Designing a minibinder against a Treponema FAD-binding PCMH-type domain-containing protein

Target sequence: MEFFMQSPQSMQERKKTQMPKSKTVFISKTLSDVFYHIKSVNEIQLLAGCTQLKKIQDKSVSLRMIPELNIIDKKERHIEFGSAVSIANMILLGGQKLPTVLAKALKSIGTEQIKNIATLGGNICAKDFKYTLWAPLLALNARLEIKNQNETLYVPFNKFTGIPEKHILTKVRIPLDEWEVEIFKRVGPSNTINELSASFAFLADTQRGMIAKIRIAFAGKVFFYSPEFENRIIGTRLPLSAKTIDDLIDSAKKIFVEQNKITDSELILKAQFLNLLRNAFEQLM

Starting binder sequence: GSEVEEFLKAARRVIKKFKEEKELAEYLGELDDEEVEILFGGFIDQLFDEAEAKSKDASELKALEKKREEYRKARDELLERAREIRERR

Computed backbone of the complex, before any changes:
């Protein structure tokens, strides 16, 4: 639990002088160049838009100029984005094919200027908190492509625990399933990500008076995702009763406590999650 | 109990945030009344109810009740600041 005090931030200069030497940024144009730098430089930082970083390490490689990481590939049943694709380009080029829950999440990220610089990979791989796209990507059952020189890993997003050493995130595949209910809510101050920030995604599909599919995710400094919880809801008759909603909220409380350490801002986020979840279930009464 | 003590520590920090975090009042000022009710209605009182249910003696119950009153005061003051911010826009 000692990760919060790792790097000095004393490198800020009060003067207008350029900083000549202690930080190096490589600009790579191919994946091979990236893997070379990862192999050659200990603790190299991967940059694909710097707006979400709290600190800059001594050596970095920029991914912005790598064509393979900037692709957008629309197919009938899924869309794939390269990890360096900007938030703005996901909105613009994803267009009407984006699931509503993802489109709302993307539009909620920062200002227009931030959207032009921030990337899909930066959002997923941020180390301080789970950022805005976590909840919709979990709910949509997204999959990650993660590579090094020798192997390609295909990881369901609900199994993602971090980028393995010397690997990079290259691509995200997002299913284009249709949903009758799509709810997205971002909590926390506009234009910043901090300990009060989180995102909520709720997807439901009904069939023959019952819940046929459901996805529920909440992500920030706290985390809620439980396929077991979702599976217990499938088959529940509609409309939901107040009693059923109370029971589901009680179950979600227990899962939330199991999945999180609650000290300060987590108490606020817990309350907000439970309110959002109740409100979402109430739409099914 | 240890669970009640940890809850009281967390609640104290939340109260401090309600009183001191300018960004929180600005955030609530961005929300309409329905959104405020959804996001800030009820559930912290429910968390105090849960902590009271885990309490083992009258001393813990009294501490929880005092902290709940402090929370409600801080929340009401925060909501008032948020309304003032919204009205200035």
């Amino acid at each position: 639990m000692e990760f919060f005090m790792q790097s000095p931030q004393s490198m800020q200069e009060r003067k207008k002088t350029q900083m000549p030497k202690s930080k190096t940024v490589f600009i790579s144009k191919t994946l091979s160049d990236v893997f070379y730098h990862i192999k050659s430089v200990n603790e190299i930082q991967l940059l694909a838009g710097c707006t979400q970083l709290k600190k800059i390490q001594d050596k970095s490689v920029s991914l912005r100029m790598i064509p393979e990481l900037n692709i957008i590939d629309k197919k009938e049943r899924h869309i794939e984005f390269g990890s360096a694709v900007s938030i703005a380009n996901m909105i613009l080029l994803g267009g009407q094919k984006l699931p509503t829950v993802l489109a709302k999440a993307l539009k909620s990220i920062g200002t227009e200027q931030i959207k032009n610089i921030a990337t899909l990979g930066g959002n997923i791989c941020a180390k301080d908190f789970k950022y805005t796209l976590w909840a919709p990507l979990l709910a949509l059952n997204a999959r990650l492509e993660i590579k090094n020189q020798n192997e390609t890993l295909y990881v369901p997003f609900n199994k993602f625990t971090g980028i393995p050493e010397k690997h990079i995130l290259t691509k995200v595949r997002i299913p284009l399933d249709e949903w009758e209910v799509e709810i997205f809510k971002r909590v926390g101050p506009s234009n910043t990500i901090n300990e009060l920030s989180a995102s909520f995604a709720f997807l439901a599909d009904t069939q023959r008076g019952m819940i046929a599919k459901i996805r529920i995710a909440f992500a920030g400094k706290v985390f809620f995702y439980s396929p077991e919880f979702e599976n217990r809801i499938i088959g529940t008759r509609l409309p939901l009763s107040a009693k059923t909603i109370d029971d589901l909220i009680d179950s979600a409380k227990k899962i939330f406590v199991e999945q999180n350490k609650i000290t300060d801002s987590e108490l606020i986020l817990k309350a907000q999650f439970l309110n959002l979840l109740r409100n979402a279930f109430e739409q099914l009464m | 109990g240890s669970e009640v003590e940890e809850f009281l520590k967390a609640a104290r920090r939340v109260i401090k945030k309600f009183k001191e975090e300018k960004e929180l009042a600005e955030y609530l000022g961005e929300l309409d009344d329905e959104e405020v009710e959804i996001l800030f209605g009820g559930f912290i009182d429910q968390l105090f109810d849960e902590a009271e249910a885990k309490s083992k003696d009258a001393s813990e119950l009294k501490a929880l009740e005092k902290k709940r009153e402090e929370y409600r005061k801080a929340r009401d003051e925060l909501l008032e600041r948020a309304r003032e911010i919204r009205e200035r826009r």

All structures and binding effects described here come from computation, and none has been measured in a laboratory.

The first variant is L8->M/A10->L/F43->Y/R88->A. In the starting binder, L8 and R88 make no steady target contact, A10 rests on target T263, and F43 lies against target I249, A271, L274 and N275. Our calculations indicate that these substitutions favor complex formation, and all four are carried forward. The pose shifts, putting L10 against target D264, S265 and I268, while binder R13 gains a salt bridge to D264. Y43 lies along target K253, K270, A271 and L274, where its hydroxyl may suit the partly polar surroundings. M8 and A88 stay off the interface, and no single substitution can be credited.

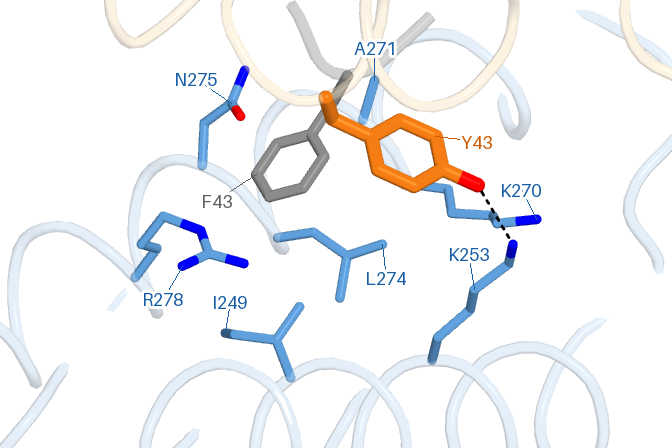
F43->Y, with the old side chain in gray, the new one in orange, and target residues including K253, A271, L274 and N275 in blue. Only one of the repeated predictions is pictured each time, with dashes for its possible hydrogen bonds; the text counts only contacts that most of the models share.

K17->H/E23->L alters two charged binder residues. K17 forms a salt bridge with target E195, and E23 touches target P189 and hydrogen-bonds to T192. Predicted association is strongly disfavored relative to the best design so far. No reliable pose emerges, plausibly because histidine is mostly uncharged and leucine's side chain cannot hydrogen-bond.

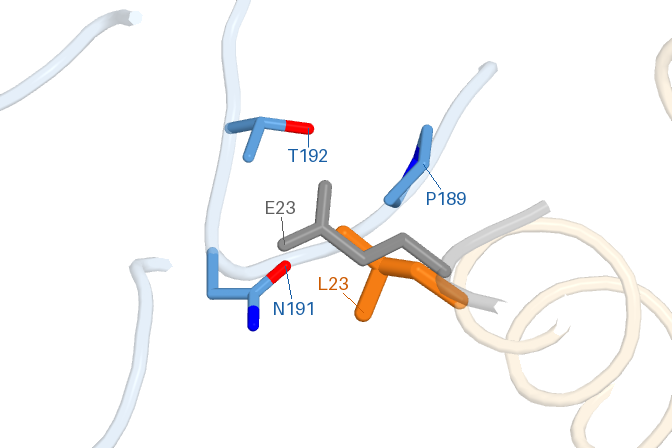
E23->L laid onto the earlier pose, beside target P189, N191 and T192.

In L10->A/Q46->K, the outgoing leucine contacts target D264, S265 and I268, and the glutamine only grazes target D250. The way we read the prediction, this pair is a large gain for binding, and both substitutions are kept. K46 forms a salt bridge with D250, and A10 nestles against target D264, L267 and I268. Binder V14 and L24 also pick up contacts with target I268 and L196, respectively. The added charge pair and closer seating of the first helix could both contribute.

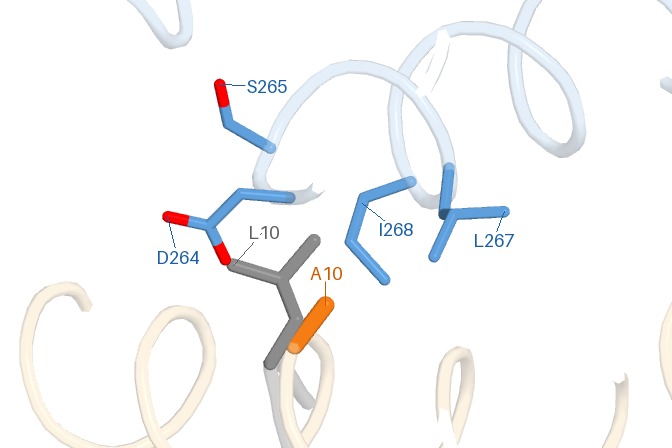
L10->A with target D264, S265, L267 and I268.

The F18->Y/Y27->F/E37->N variant is built from that design. Binder F18 brushes target L196, Y27 covers target V187, G188 and P189 and hydrogen-bonds to the R186 backbone, and E37 has no steady partner. The variant is the stronger predicted binder and becomes the best design so far. F27 lies across target R186, V187 and G188, suggesting that the ring matters more than the hydroxyl. Y18 makes only light contacts and N37 no lasting ones, so the contacts do not clearly explain the gain.

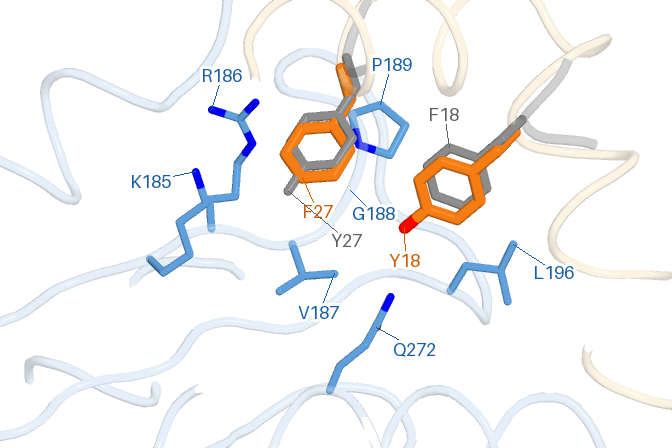
Y27->F and F18->Y with target R186, V187, G188, P189, L196 and Q272.

K17->R/E23->L replaces the lysine that pairs with target E195 and now also leans on L196, along with the glutamate bonded to target T192. According to the prediction, this variant binds far worse than the best design so far. It has no dependable pose even though arginine preserves the positive charge. That casts suspicion on E23->L, although arginine may also fit poorly.

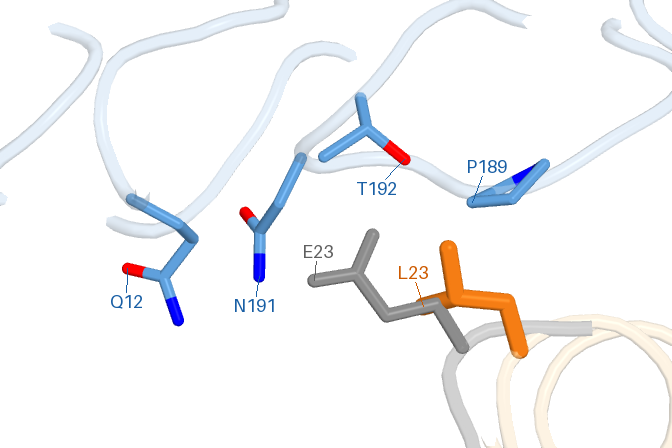
E23->L overlaid on the earlier pose, with target P189, N191 and T192.

E23->L/L24->V leaves binder K17 alone and changes the neighbors that touch target P189 and T192 (E23) and P189 and L196 (L24). It is expected to show much weaker binding than the best design so far. L23 only skims P189, and the shorter V24 has no steady contact. The binder seems to lose its hold on this target loop, with the missing T192 hydrogen bond a likely factor.

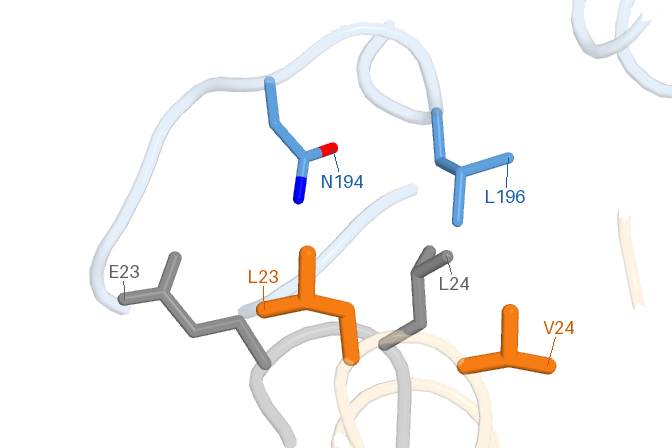
E23->L and L24->V near target N194 and L196, with the old binder laid onto the new pose.

Next is A10->S/E23->D/E34->L/L39->G. Binder A10 sits against target D264, L267 and I268, E23 bonds to T192, E34 grazes N279, and L39 rests on Q272 and L276. Our calculations indicate that this set strongly disfavors complex formation. With no trustworthy pose, the cause is uncertain. Aspartate may be too short to reach T192, and glycine both removes a packing side chain and tends to loosen a helix.

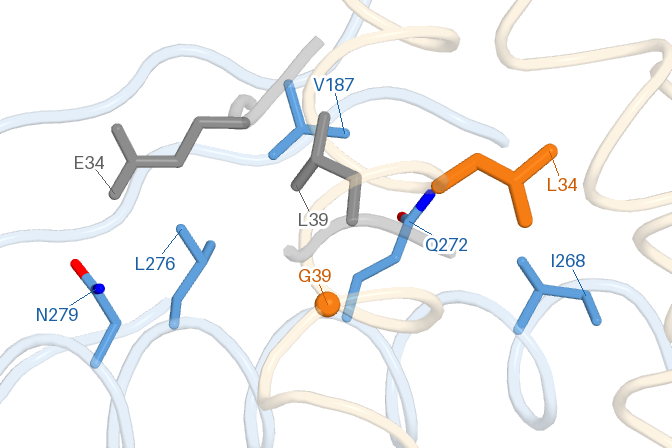
L39->G and E34->L placed on the earlier pose, with target V187, Q272, L276 and N279.

L39->H/Y43->L changes the leucine on target Q272 and L276 and the tyrosine on target K253, A271 and L274. Predicted association is on par with the best design so far, which stays in place. H39 touches target V187 and hydrogen-bonds to Q272. L43 contacts target L274 and N275 and keeps the backbone hydrogen bond to N275. Both positions appear to accept other sizeable side chains, though opposing effects could be cancelling.

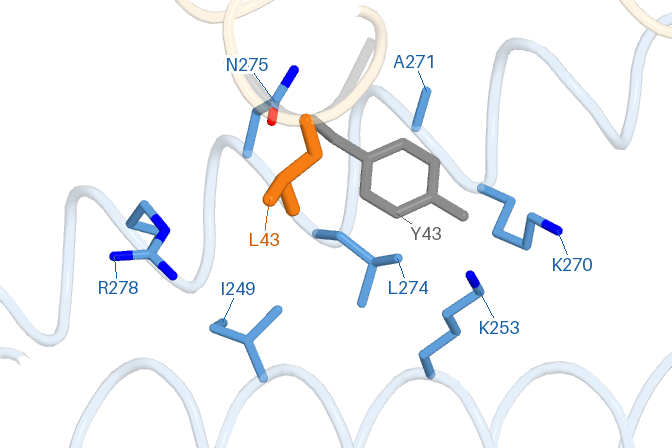
Y43->L with target K253, A271, L274 and N275.

F27->L/F40->H swaps two binder phenylalanines, the first covering target R186, V187 and G188 and the second lightly touching target Q272 and N275. We read the prediction as a large loss for binding. No convincing pose is found. Leucine may cover this stretch of target backbone less well than a flat ring, and the more polar H40 might disturb the binder's own packing.

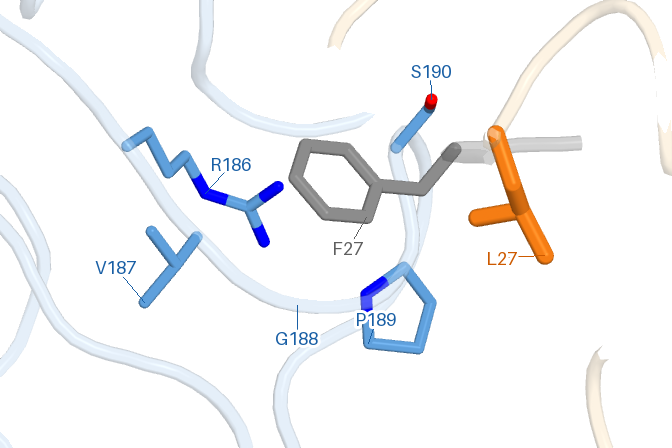
F27->L with target R186, V187, G188 and P189.

F7->W/K17->E/F27->I/G41->L is also built from the best design so far. There, binder F7 contacts target I268, K17 pairs with E195, F27 covers R186 to G188, and the G41 backbone hydrogen-bonds to N275. The variant is by far the weaker predicted binder, and its placement is unresolved. E17 would face the like charge of target E195, position 27 again loses its ring, and leucine may strain a loop suited to glycine. Any of these, or the bulkier W7, could be responsible.

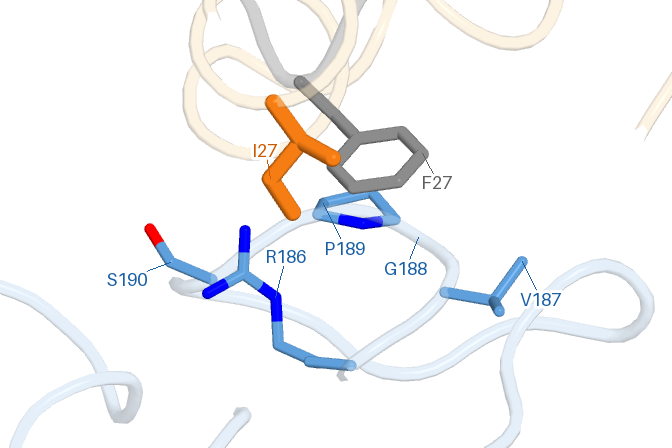
F27->I superposed on the earlier pose, with target R186, V187, G188 and P189.

A10->R/Y18->G/E30->F changes the alanine against target D264, L267 and I268, a tyrosine with only glancing contacts, and the glutamate that forms a salt bridge with target R186. According to the prediction, it binds much worse than the best design so far. No credible pose is available to explain this. Arginine may crowd the snug site at position 10, glycine may weaken the first helix, and phenylalanine cannot replace the charge pair.

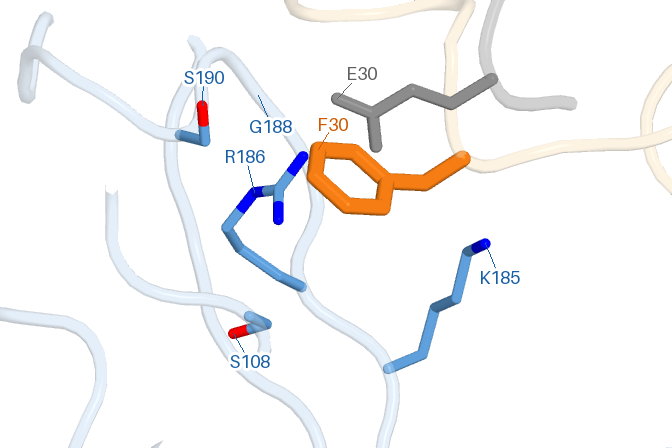
E30->F laid onto the earlier pose, with target K185, R186 and S190.

In R13->E/Y18->F, the original arginine pairs with target D264, and the tyrosine brushes target V187, L196 and Q272. Binding is expected to be about level with the best design so far, and the substitutions are not adopted. E13 has no steady contact, F18 grazes L196, and binder E3 regains a salt bridge to target K270. The D264 pairing thus seems dispensable, perhaps because the other bridge compensates.

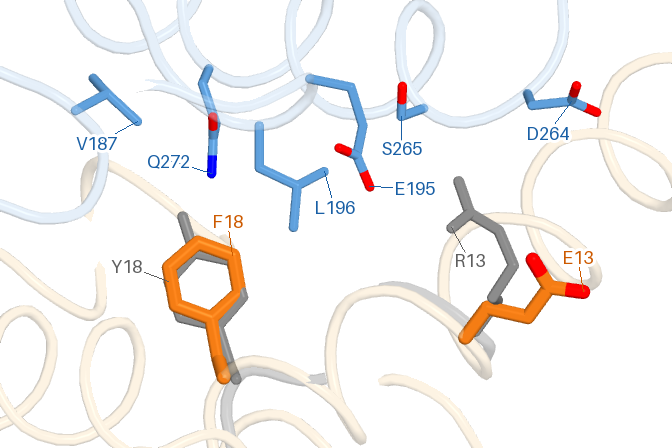
Y18->F and R13->E with target V187, L196, D264 and Q272.

A10->W/L24->V replaces the alanine beside target D264, L267 and I268 and the leucine on target P189 and L196. Our calculations indicate that the pair disfavors complex formation. W10 hydrogen-bonds to the target T263 backbone and touches D264, but lacks alanine's contacts with L267 and I268. Binder R13 loses its salt bridge, and E23 loses packing on the target loop. V24 keeps both of leucine's partners here, so tryptophan's bulk is the likelier cause, though it is not tested alone.

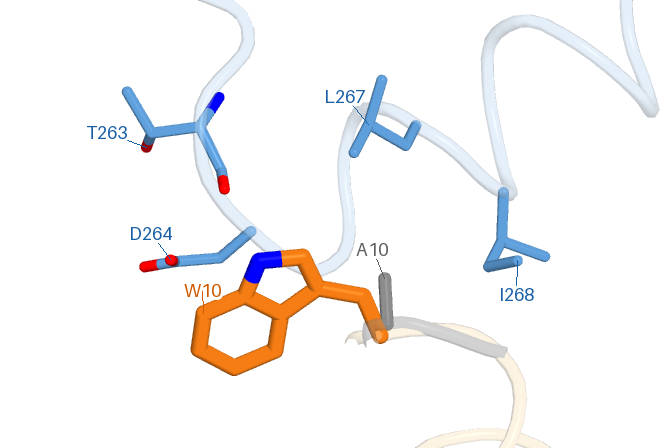
A10->W with target T263, D264, L267 and I268.

A10->P/L24->F changes the same two binder residues, which contact the target's D264 to I268 stretch and its P189 and L196, respectively. Predicted association is heavily disfavored relative to the best design so far. The complex has no well-defined pose. Proline probably disrupts the first helix, and phenylalanine may be too large for the space at position 24.

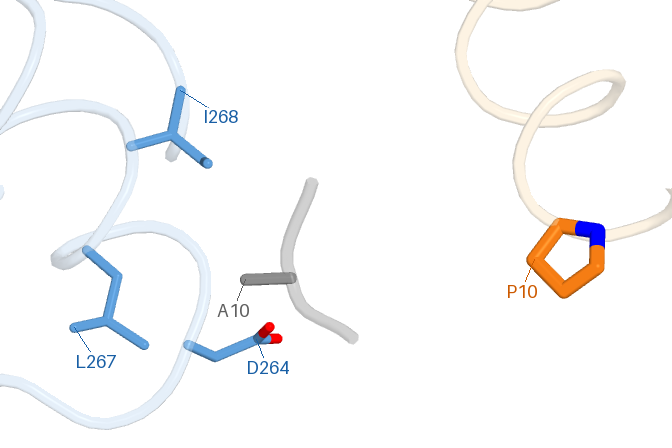
A10->P overlaid on the earlier pose, with target D264, L267 and I268.

The best design overall carries L8->M/F18->Y/Y27->F/E37->N/F43->Y/Q46->K/R88->A, with position 10 back at alanine. It is predicted to bind far better than the starting design, through a confidently modelled interface.

Final binder sequence: GSEVEEFMKAARRVIKKYKEEKELAEFLGELDDEEVNILFGGYIDKLFDEAEAKSKDASELKALEKKREEYRKARDELLERAREIREAR

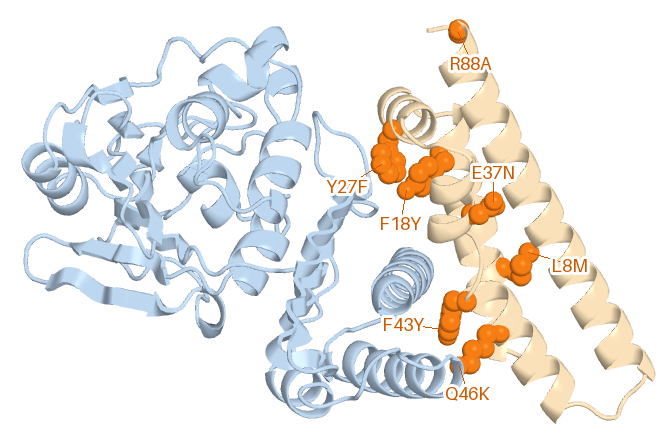
The whole final complex, with the target in pale blue, the binder in pale orange, and side chains that differ from the start as orange spheres.

The predictions favor close nonpolar packing bordered by complementary polar groups, although every variant combines substitutions and so each preference is an inference. On the binder, a small A10 with hydrophobic F7 and V14 suits the patch around target I268. L24 covers target P189 and L196, and an aromatic ring at 27 suits R186 to G188. Binder I38, L39 and Y43 line the target helix around N275, which also hydrogen-bonds to the backbone of binder I38, G41 and Y43. Histidine at 39 and leucine at 43 are tolerated together.

Among polar contacts, the predictions favor keeping binder E23 against target T192, lysines at 17 and 46 opposite target E195 and D250, and glutamate at 30 opposite target R186. Binder E35 and E50 pair with target K185 and K253 but are never varied, while R13 appears replaceable. The changes to avoid, judging by the poorly predicted variants that contain them, are bulk or proline at 10, loss of the glutamate at 23 or the ring at 27, a negative charge at 17, and glycine within the contacting helices.